# Fitting a minibinder to a Shewanella HPt domain

How can a small protein cover exposed hydrophobic side chains while satisfying the polar and charged groups around them? That is the problem posed by this helical site on an HPt domain-containing protein from Shewanella.

Target sequence: MKNSPQILNPKIMRDLIGNDPTLIAQFKQDFVNQARSSLRELATHYNNREFKGLKQGAHFLKTSAKAIGAEEVTDKLQQLEFAAIEQDMAQCKQLIIQLKNALQSLIEVINS

Starting binder, 73 residues: MKKLVKEVLEQARKVVKNGDSVFFPIMAHALVRYFTGGNEESAKQVLEIADSPEERERFEKVFEIAKKVVAEN

Computed backbone of the complex, before any changes:
């Protein structure tokens, strides 16, 4: 049975760095800050049709997303990376929109 | 542990050019935790995050740095 990606899987960071709530909260905020900047850069690359930039930018953020347990964000970044490799402009556009929505959901969970 | 993590990161910068990725400090914490406390799953999970042979090679270099830093302290 295929499981839907979680907005935030708390097991991931707990397994990596232990149950340290202050450190975990710090990394969550650091990721949110990095992700906001990355989203702007991805949008710029899309607008300039820079598929190499889209691929590299999506991969850069995906590594961090995996580490904090942001599974929905990871899923969109993986798809965006593939769409950029295929130079599929329409899919890249839709995936950037979906990534923005996934990031907003993550931010709401982190701040709740 | 924070002092060991800082040393791992400083040495890693000499060997692996990294960006300002949030992952690298997380990886350093995980590896120091593994080598000081023996949680094999944390080390395995770090290496499983790599998506390419080149990325895995870079993470393995940081793994060896962390092992040496902990062993020397």
């Amino acid at each position: 049975m295929k499981n839907s990606p979680q907005i935030l899987n708390p097991k991931i960071m707990r397994d990596l760095i232990g149950n340290d709530p202050t450190l975990i909260a710090q990394f969550k905020q650091d990721f949110v800050n990095q992700a906001r900047s990355s989203l702007r850069e991805l949008a710029t690359h899309y607008n300039n049709r820079e598929f190499k930039g889209l691929k590299q930018g999506a991969h850069f953020l995906k590594t961090s997303a995996k580490a904090i347990g942001a599974e929905e964000v990871t899923d969109k970044l993986q798809q965006l990376e593939f769409a950029a490799i295929e130079q599929d402009m329409a899919q890249c556009k839709q995936l950037i929109i979906q990534l923005k929505n996934a990031l907003q959901s993550l931010i709401e969970v982190i701040n709740s | 542990m924070k002092k060991l993590v800082k040393e791992v990161l400083e040495q890693a910068r000499k060997v692996v050019k990294n960006g300002d990725s949030v992952f690298f400090p997380i990886m350093a914490h995980a590896l120091v935790r593994y080598f000081t406390g023996g949680n094999e799953e944390s080390a395995k999970q770090v290496l499983e995050i790599a998506d390419s042979p080149e990325e895995r090679e870079r993470f393995e270099k940081v793994f060896e740095i962390a092992k040496k830093v902990v062993a020397e302290n």

All structures and binding effects here are computed, not measured. Each round is compared with the baseline, the best design so far. Substituted residues belong to the binder, and the partners they touch belong to the target.

## Round 1

What follows from V22L, H29W, Q45D and V46F? Val22 touches Asp30 and Gln34; His29 touches Ile17, Leu23 and Phe27; Gln45 meets Asp15; Val46 grazes Leu16.

Prediction: Computed binding goes down. Leu22 reaches Phe27 and Phe31, but Trp29 loses Ile17, Asp45 disengages, and binder Ile49 leaves Lys66 and Ala67. Repulsion between Asp45 and target Asp15 may contribute.

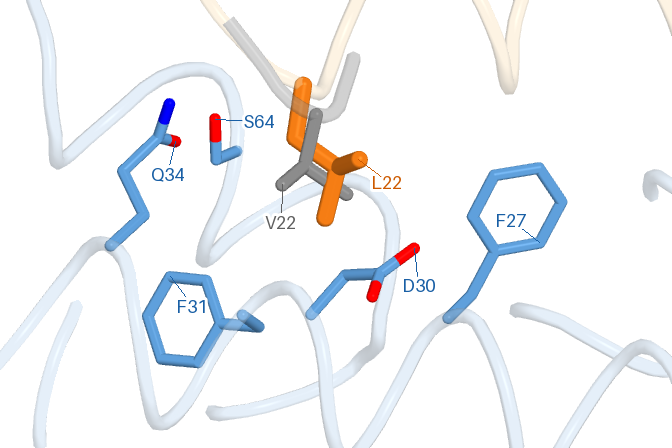
V22L near target Phe27 and Phe31, with the old side chain gray, the new orange and the target blue. In every panel, a dashed line is a polar contact in that particular model; the text counts only contacts that most of the models share.

## Round 2

Phe23 rests on Thr63 and Ala67, its backbone hydrogen-bonding to Ser64, while Ala30 touches Leu16. How do F23Y and A30R fare?

Prediction: The pair is computed to be strongly unfavorable. Arg30 bonds to Asp15's backbone, but Tyr23 keeps only Thr63. Its hydroxyl may not fit there.

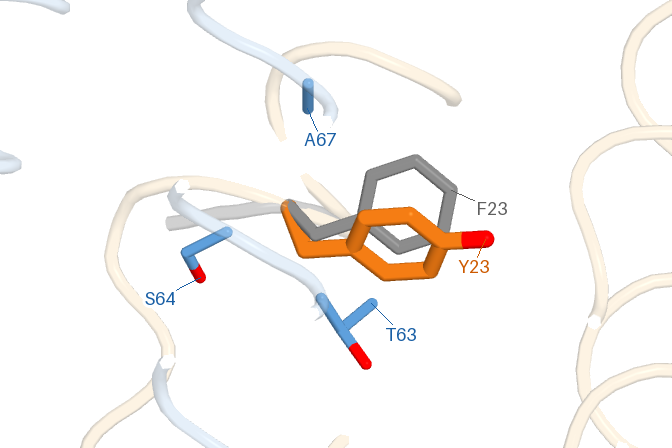
F23Y with target Thr63, Ser64 and Ala67.

## Round 3

Gln45, in helix 3, touches Asp15, and loop residue Ser52 has no steady partner. What do Q45T and S52T do?

Prediction: Computed binding goes up, and both substitutions enter the baseline. Thr45 adds Leu16, perhaps through its methyl group. Thr52 stays unpartnered, though an indirect contribution is possible.

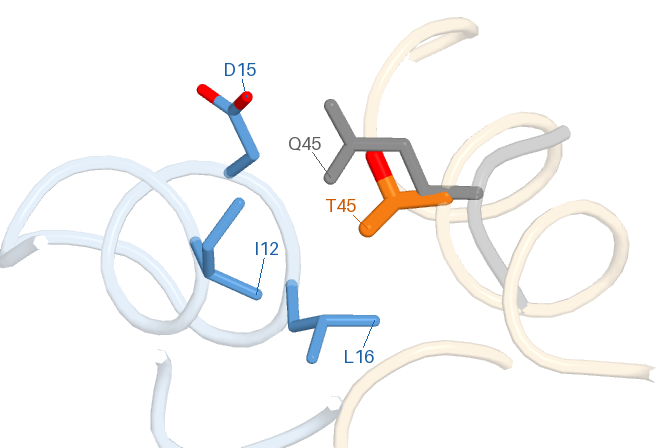
Q45T with target Asp15 and Leu16.

## Round 4

What about I26M and S42H? Ile26 sits among Met13, Leu16, Phe27 and Ala67, and Ser42 touches Leu16.

Prediction: They are computed to be unfavorable. Met26 trades Leu16 for Ile68, and binder His42 and Thr45 also leave Leu16. Uncovering that leucine is a plausible cost.

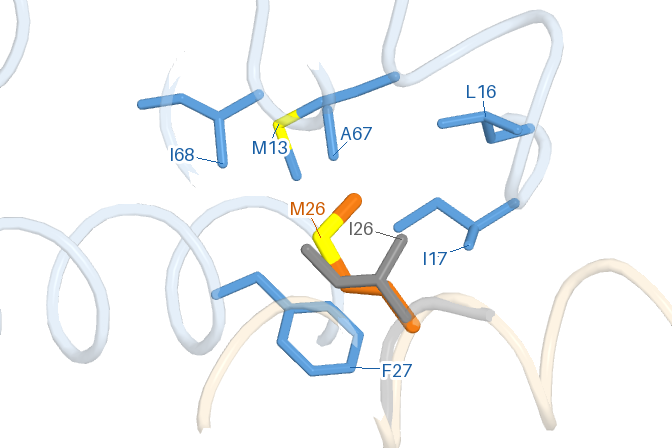
I26M with target Leu16, Phe27 and Ile68.

## Round 5

Asp20 touches Phe60 and bonds through its backbone to Gln34; His29 lies against Leu23 and Phe27. Where do D20N and H29R lead?

Prediction: Computed binding holds about level, so the baseline stays. Asn20 keeps both contacts, which apparently need no charge. Arg29 exchanges Phe27 for Ile17.

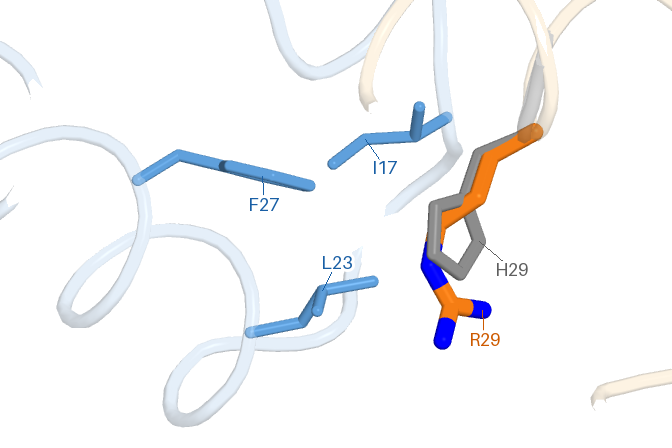
H29R with target Ile17, Leu23 and Phe27.

## Round 6

How about S21P and E41K? Ser21 touches Phe60 and hydrogen-bonds to Ser64, while Glu41 lies against the similarly charged Asp15.

Prediction: The pair is computed to be roughly neutral and is not kept. Pro21 loses the Ser64 bond. Lys41 approaches Lys11, possibly swapping one repulsion for another.

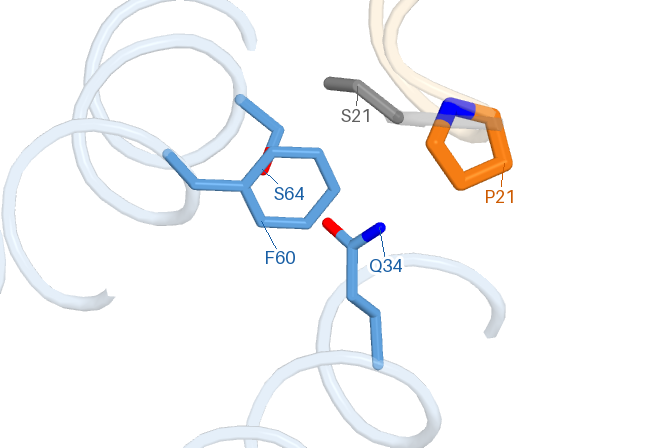
S21P with target Phe60 and Ser64.

## Round 7

What comes of V22Y, F23I, I26M and D51L? The backbones of Val22 and Phe23 bond to Ser64, Ile26 covers Leu16 and Phe27, and Asp51 forms salt bridges with Lys62 and Lys66.

Prediction: Computed binding drops sharply. Met26 keeps its partners and Tyr22 finds new ones, but the Ser64 bonds and salt bridges vanish. Extra packing seemingly cannot replace them.

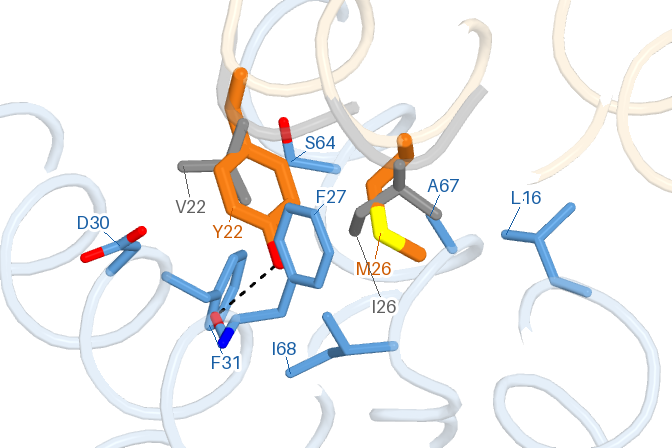
V22Y and I26M with target Leu16, Phe27 and Ser64.

## Round 8

Ser21 and Phe23 bond to Ser64, Arg33 bonds to Asp15's backbone, and Phe59 grazes Thr63. What happens with S21L, F23M, R33G and F59K?

Prediction: The set is computed to be very unfavorable. Leu21 loses Ser64, Met23 only brushes the target, and Gly33 and Lys59 have no lasting partners. Losses at both ends of helix 2 probably add up.

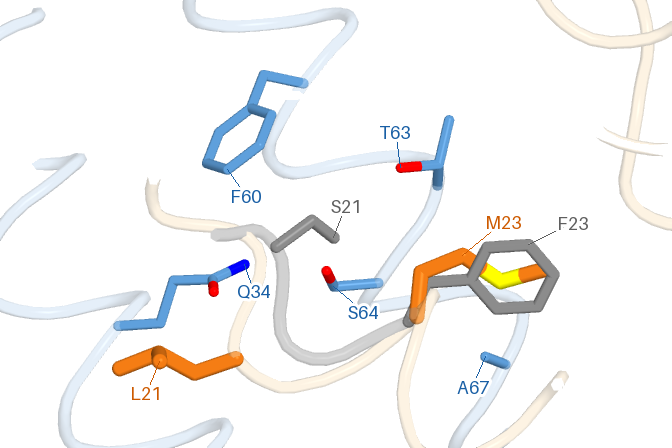
F23M and S21L with target Phe60, Ser64 and Ala67.

## Round 9

What of F23R and H29Y? Phe23 contacts Thr63, Ser64 and Ala67, and His29 contacts Leu23 and Phe27.

Prediction: Computed binding goes far down. Tyr29 adds Ile17, and Arg23 hydrogen-bonds to Thr63 but loses the Ser64 bond. A flexible, charged chain may seat the backbone less well than phenylalanine.

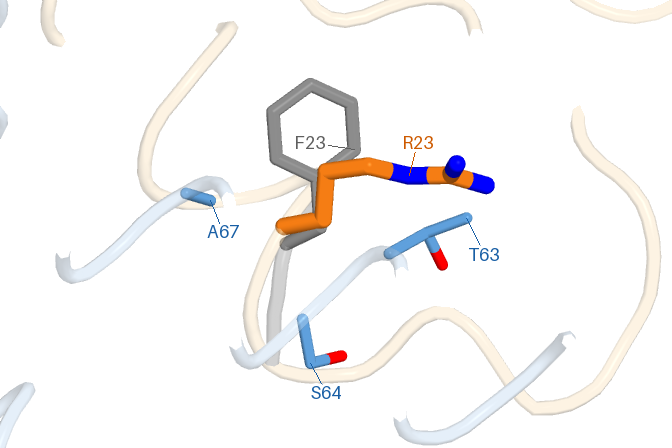
F23R with target Thr63, Ser64 and Ala67.

## Round 10

Phe23 covers Thr63 and Ala67, Glu41 meets Asp15, and Ala30 and Val46 border Leu16. How do F23K, A30S, E41D and V46I compare?

Prediction: They are computed to be highly unfavorable. Ser30 and Ile46 engage Leu16, yet Lys23 loses Ala67 and the Ser64 bond. Removing Phe23 is again suspect, though its effect is not isolated.

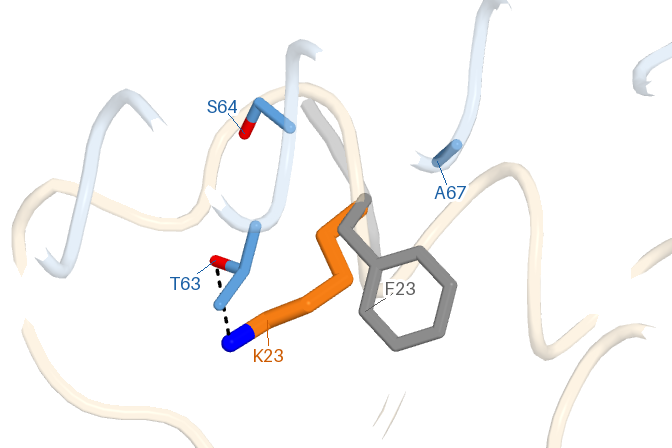
F23K with target Thr63, Ser64 and Ala67.

## Round 11

What follows from N18G, H29R, S42A and E55D? Asn18 touches Phe60, His29 touches Leu23 and Phe27, Ser42 meets Leu16, and Glu55 hydrogen-bonds to His59 and Thr63.

Prediction: The set is computed to be favorable and joins the baseline. Gly18 only grazes Phe60, Arg29 covers Ile17 and Leu23, Asp55 keeps His59, and binder Arg33 gains a bond to Leu16's backbone. Ala42 may suit hydrophobic Leu16 better than serine does, but no substitution can be credited alone.

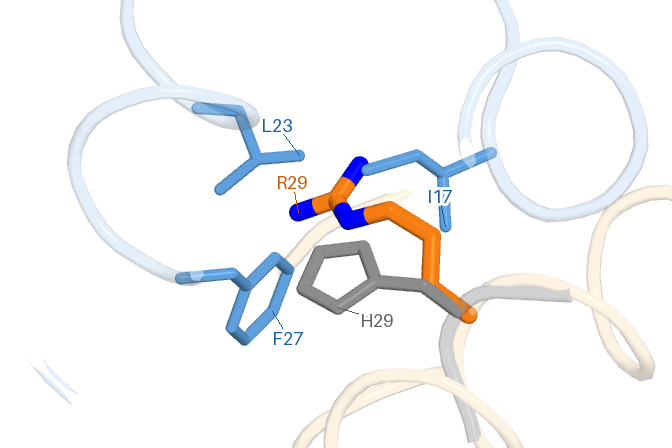
H29R with target Ile17, Leu23 and Phe27.

## Round 12

Ile26 and Thr45 touch Leu16, Arg33 bonds to the backbone of Asp15 and Leu16, and Asp51 pairs with Lys62 and Lys66. What do I26Y, R33W, T45H and D51W do?

Prediction: Computed binding falls steeply. Tyr26 gains contacts and His45 keeps Leu16, but the tryptophans forfeit those backbone bonds and salt bridges, likely outweighing the added packing.

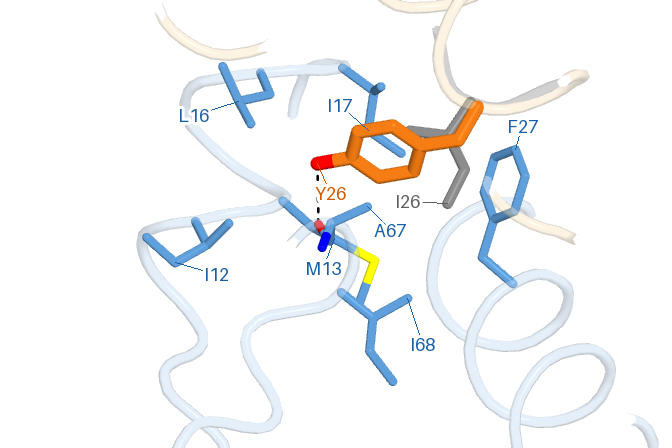
I26Y with target Met13, Leu16, Phe27 and Ala67.

## Round 13

How about D20P, A30Y, R33K and D55N? Asp20 bonds to Gln34, Ala30 touches Leu16, Arg33 holds the target backbone, and Asp55 bonds to His59.

Prediction: The combination is computed to be strongly unfavorable. No reliable bound arrangement emerges, so contacts cannot explain the result.

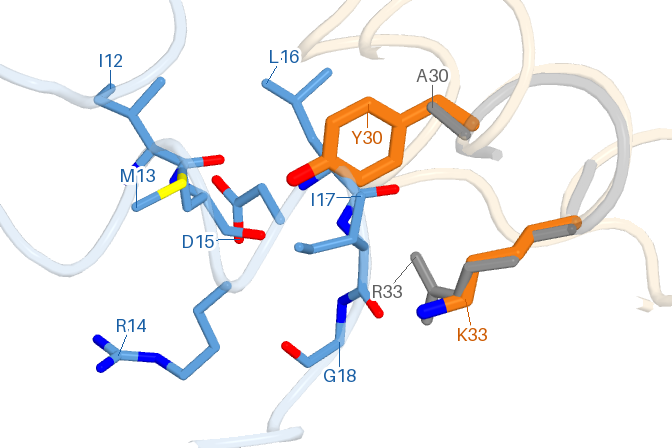
R33K and A30Y, overlaid on the earlier design's pose, with target Asp15, Leu16 and Ile17.

## Round 14

Ile26 touches Leu16 and Phe27, and Thr45 touches Asp15 and Leu16. Where do I26W and T45R lead?

Prediction: Computed binding goes down, despite a salt bridge from Arg45 to Asp15. Trp26 leaves Leu16 and hydrogen-bonds to Asp30, while binder Asp20 and Val22 lose backbone bonds. The bulky ring may displace that region.

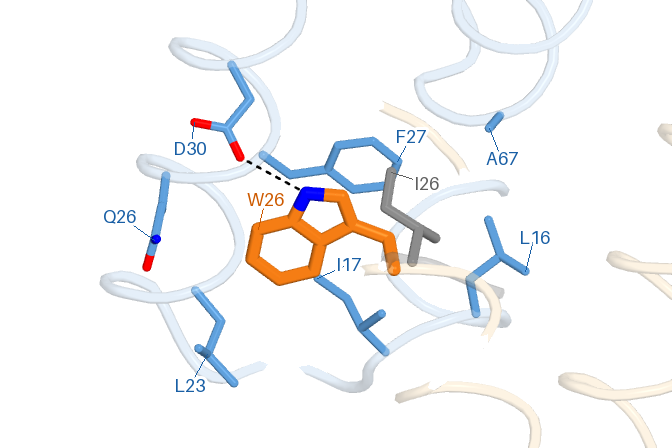
I26W with target Leu16, Phe27 and Asp30.

## Round 15

What comes of E41A and E48S? Glu41 lies against Asp15, and Glu48 grazes Lys66.

Prediction: Computed binding is about unchanged, and the baseline stands. Ala41 and Ser48 only brush those partners. Any relief from repulsion may be offset as binder Asp51 loses packing against His59 and Lys62.

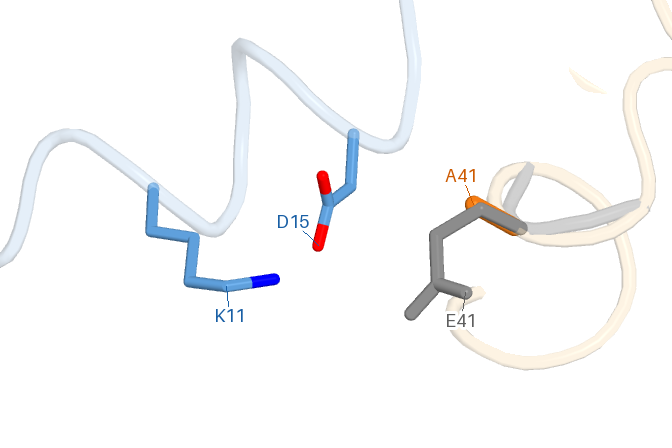
E41A with target Lys11 and Asp15.

## Round 16

Phe23 bonds to Ser64, Arg33 to the target backbone, Asp51 to Lys62 and Lys66, and Asp55 to His59. What happens with F23Y, R33F, D51A and D55I?

Prediction: Computed binding drops greatly, and the binder cannot be placed with confidence. Removing several polar anchors is a plausible cause, with no contacts to confirm it.

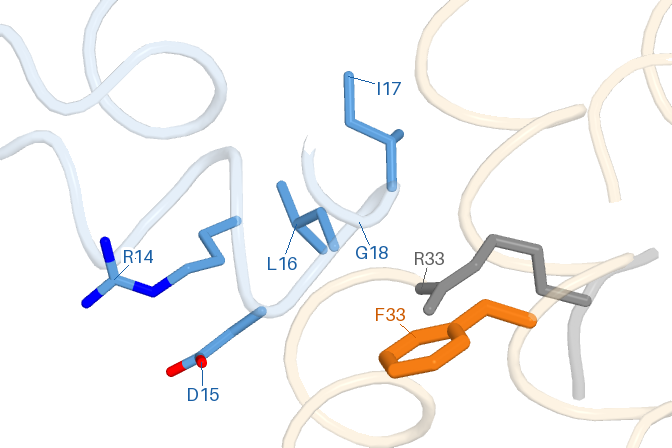
R33F with target Asp15, Leu16 and Ile17.

## Round 17

How do E10A and D20N fare? Glu10 has no steady partner, while Asp20 contacts Gln34 and Phe60.

Prediction: They are computed to be about neutral and are not kept. Ala10 remains unengaged and Asn20 preserves both contacts, again suggesting that this charge is dispensable.

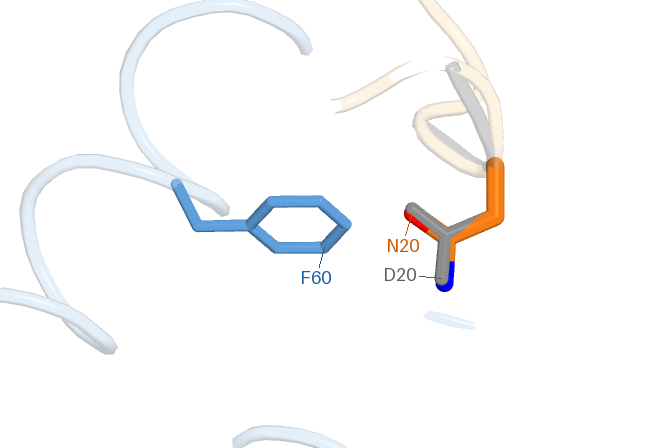
D20N with target Phe60.

## What this target wants

The best design comes from round 11 and carries N18G, H29R, S42A, Q45T, S52T and E55D. Its predicted binding is far better than the starting binder's, and its interface is modelled with confidence.

Final sequence: MKKLVKEVLEQARKVVKGGDSVFFPIMARALVRYFTGGNEEAAKTVLEIADTPEDRERFEKVFEIAKKVVAEN

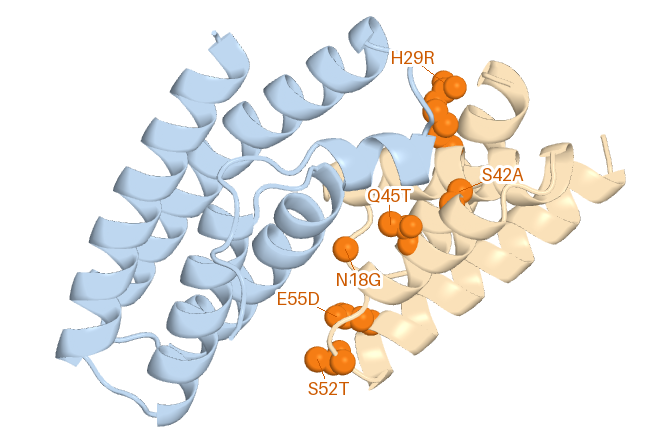
The final complex, with the target pale blue, the binder pale orange and side chains that differ from the start as orange spheres.

The predictions favor keeping binder residues 20 to 23 hydrogen-bonded to target Gln34 and Ser64, with Phe23 resting on Thr63 and Ala67. Every design replacing Phe23 fares far worse, although always alongside other substitutions.

Around target Leu16, they favor compact binder side chains: Ile26, Ala30, Ala42 and Thr45. They also favor matched polar groups, with binder Arg33 holding the backbone of Asp15 and Leu16, Asp51 pairing with Lys62 and Lys66, and Asp55 meeting His59.

Binder positions 20, 21, 29 and 41 tolerate some change. The moves to avoid, judging from combined substitutions, are adding bulk at 26 or 30 and trading Arg33 or Asp51 for hydrophobic residues.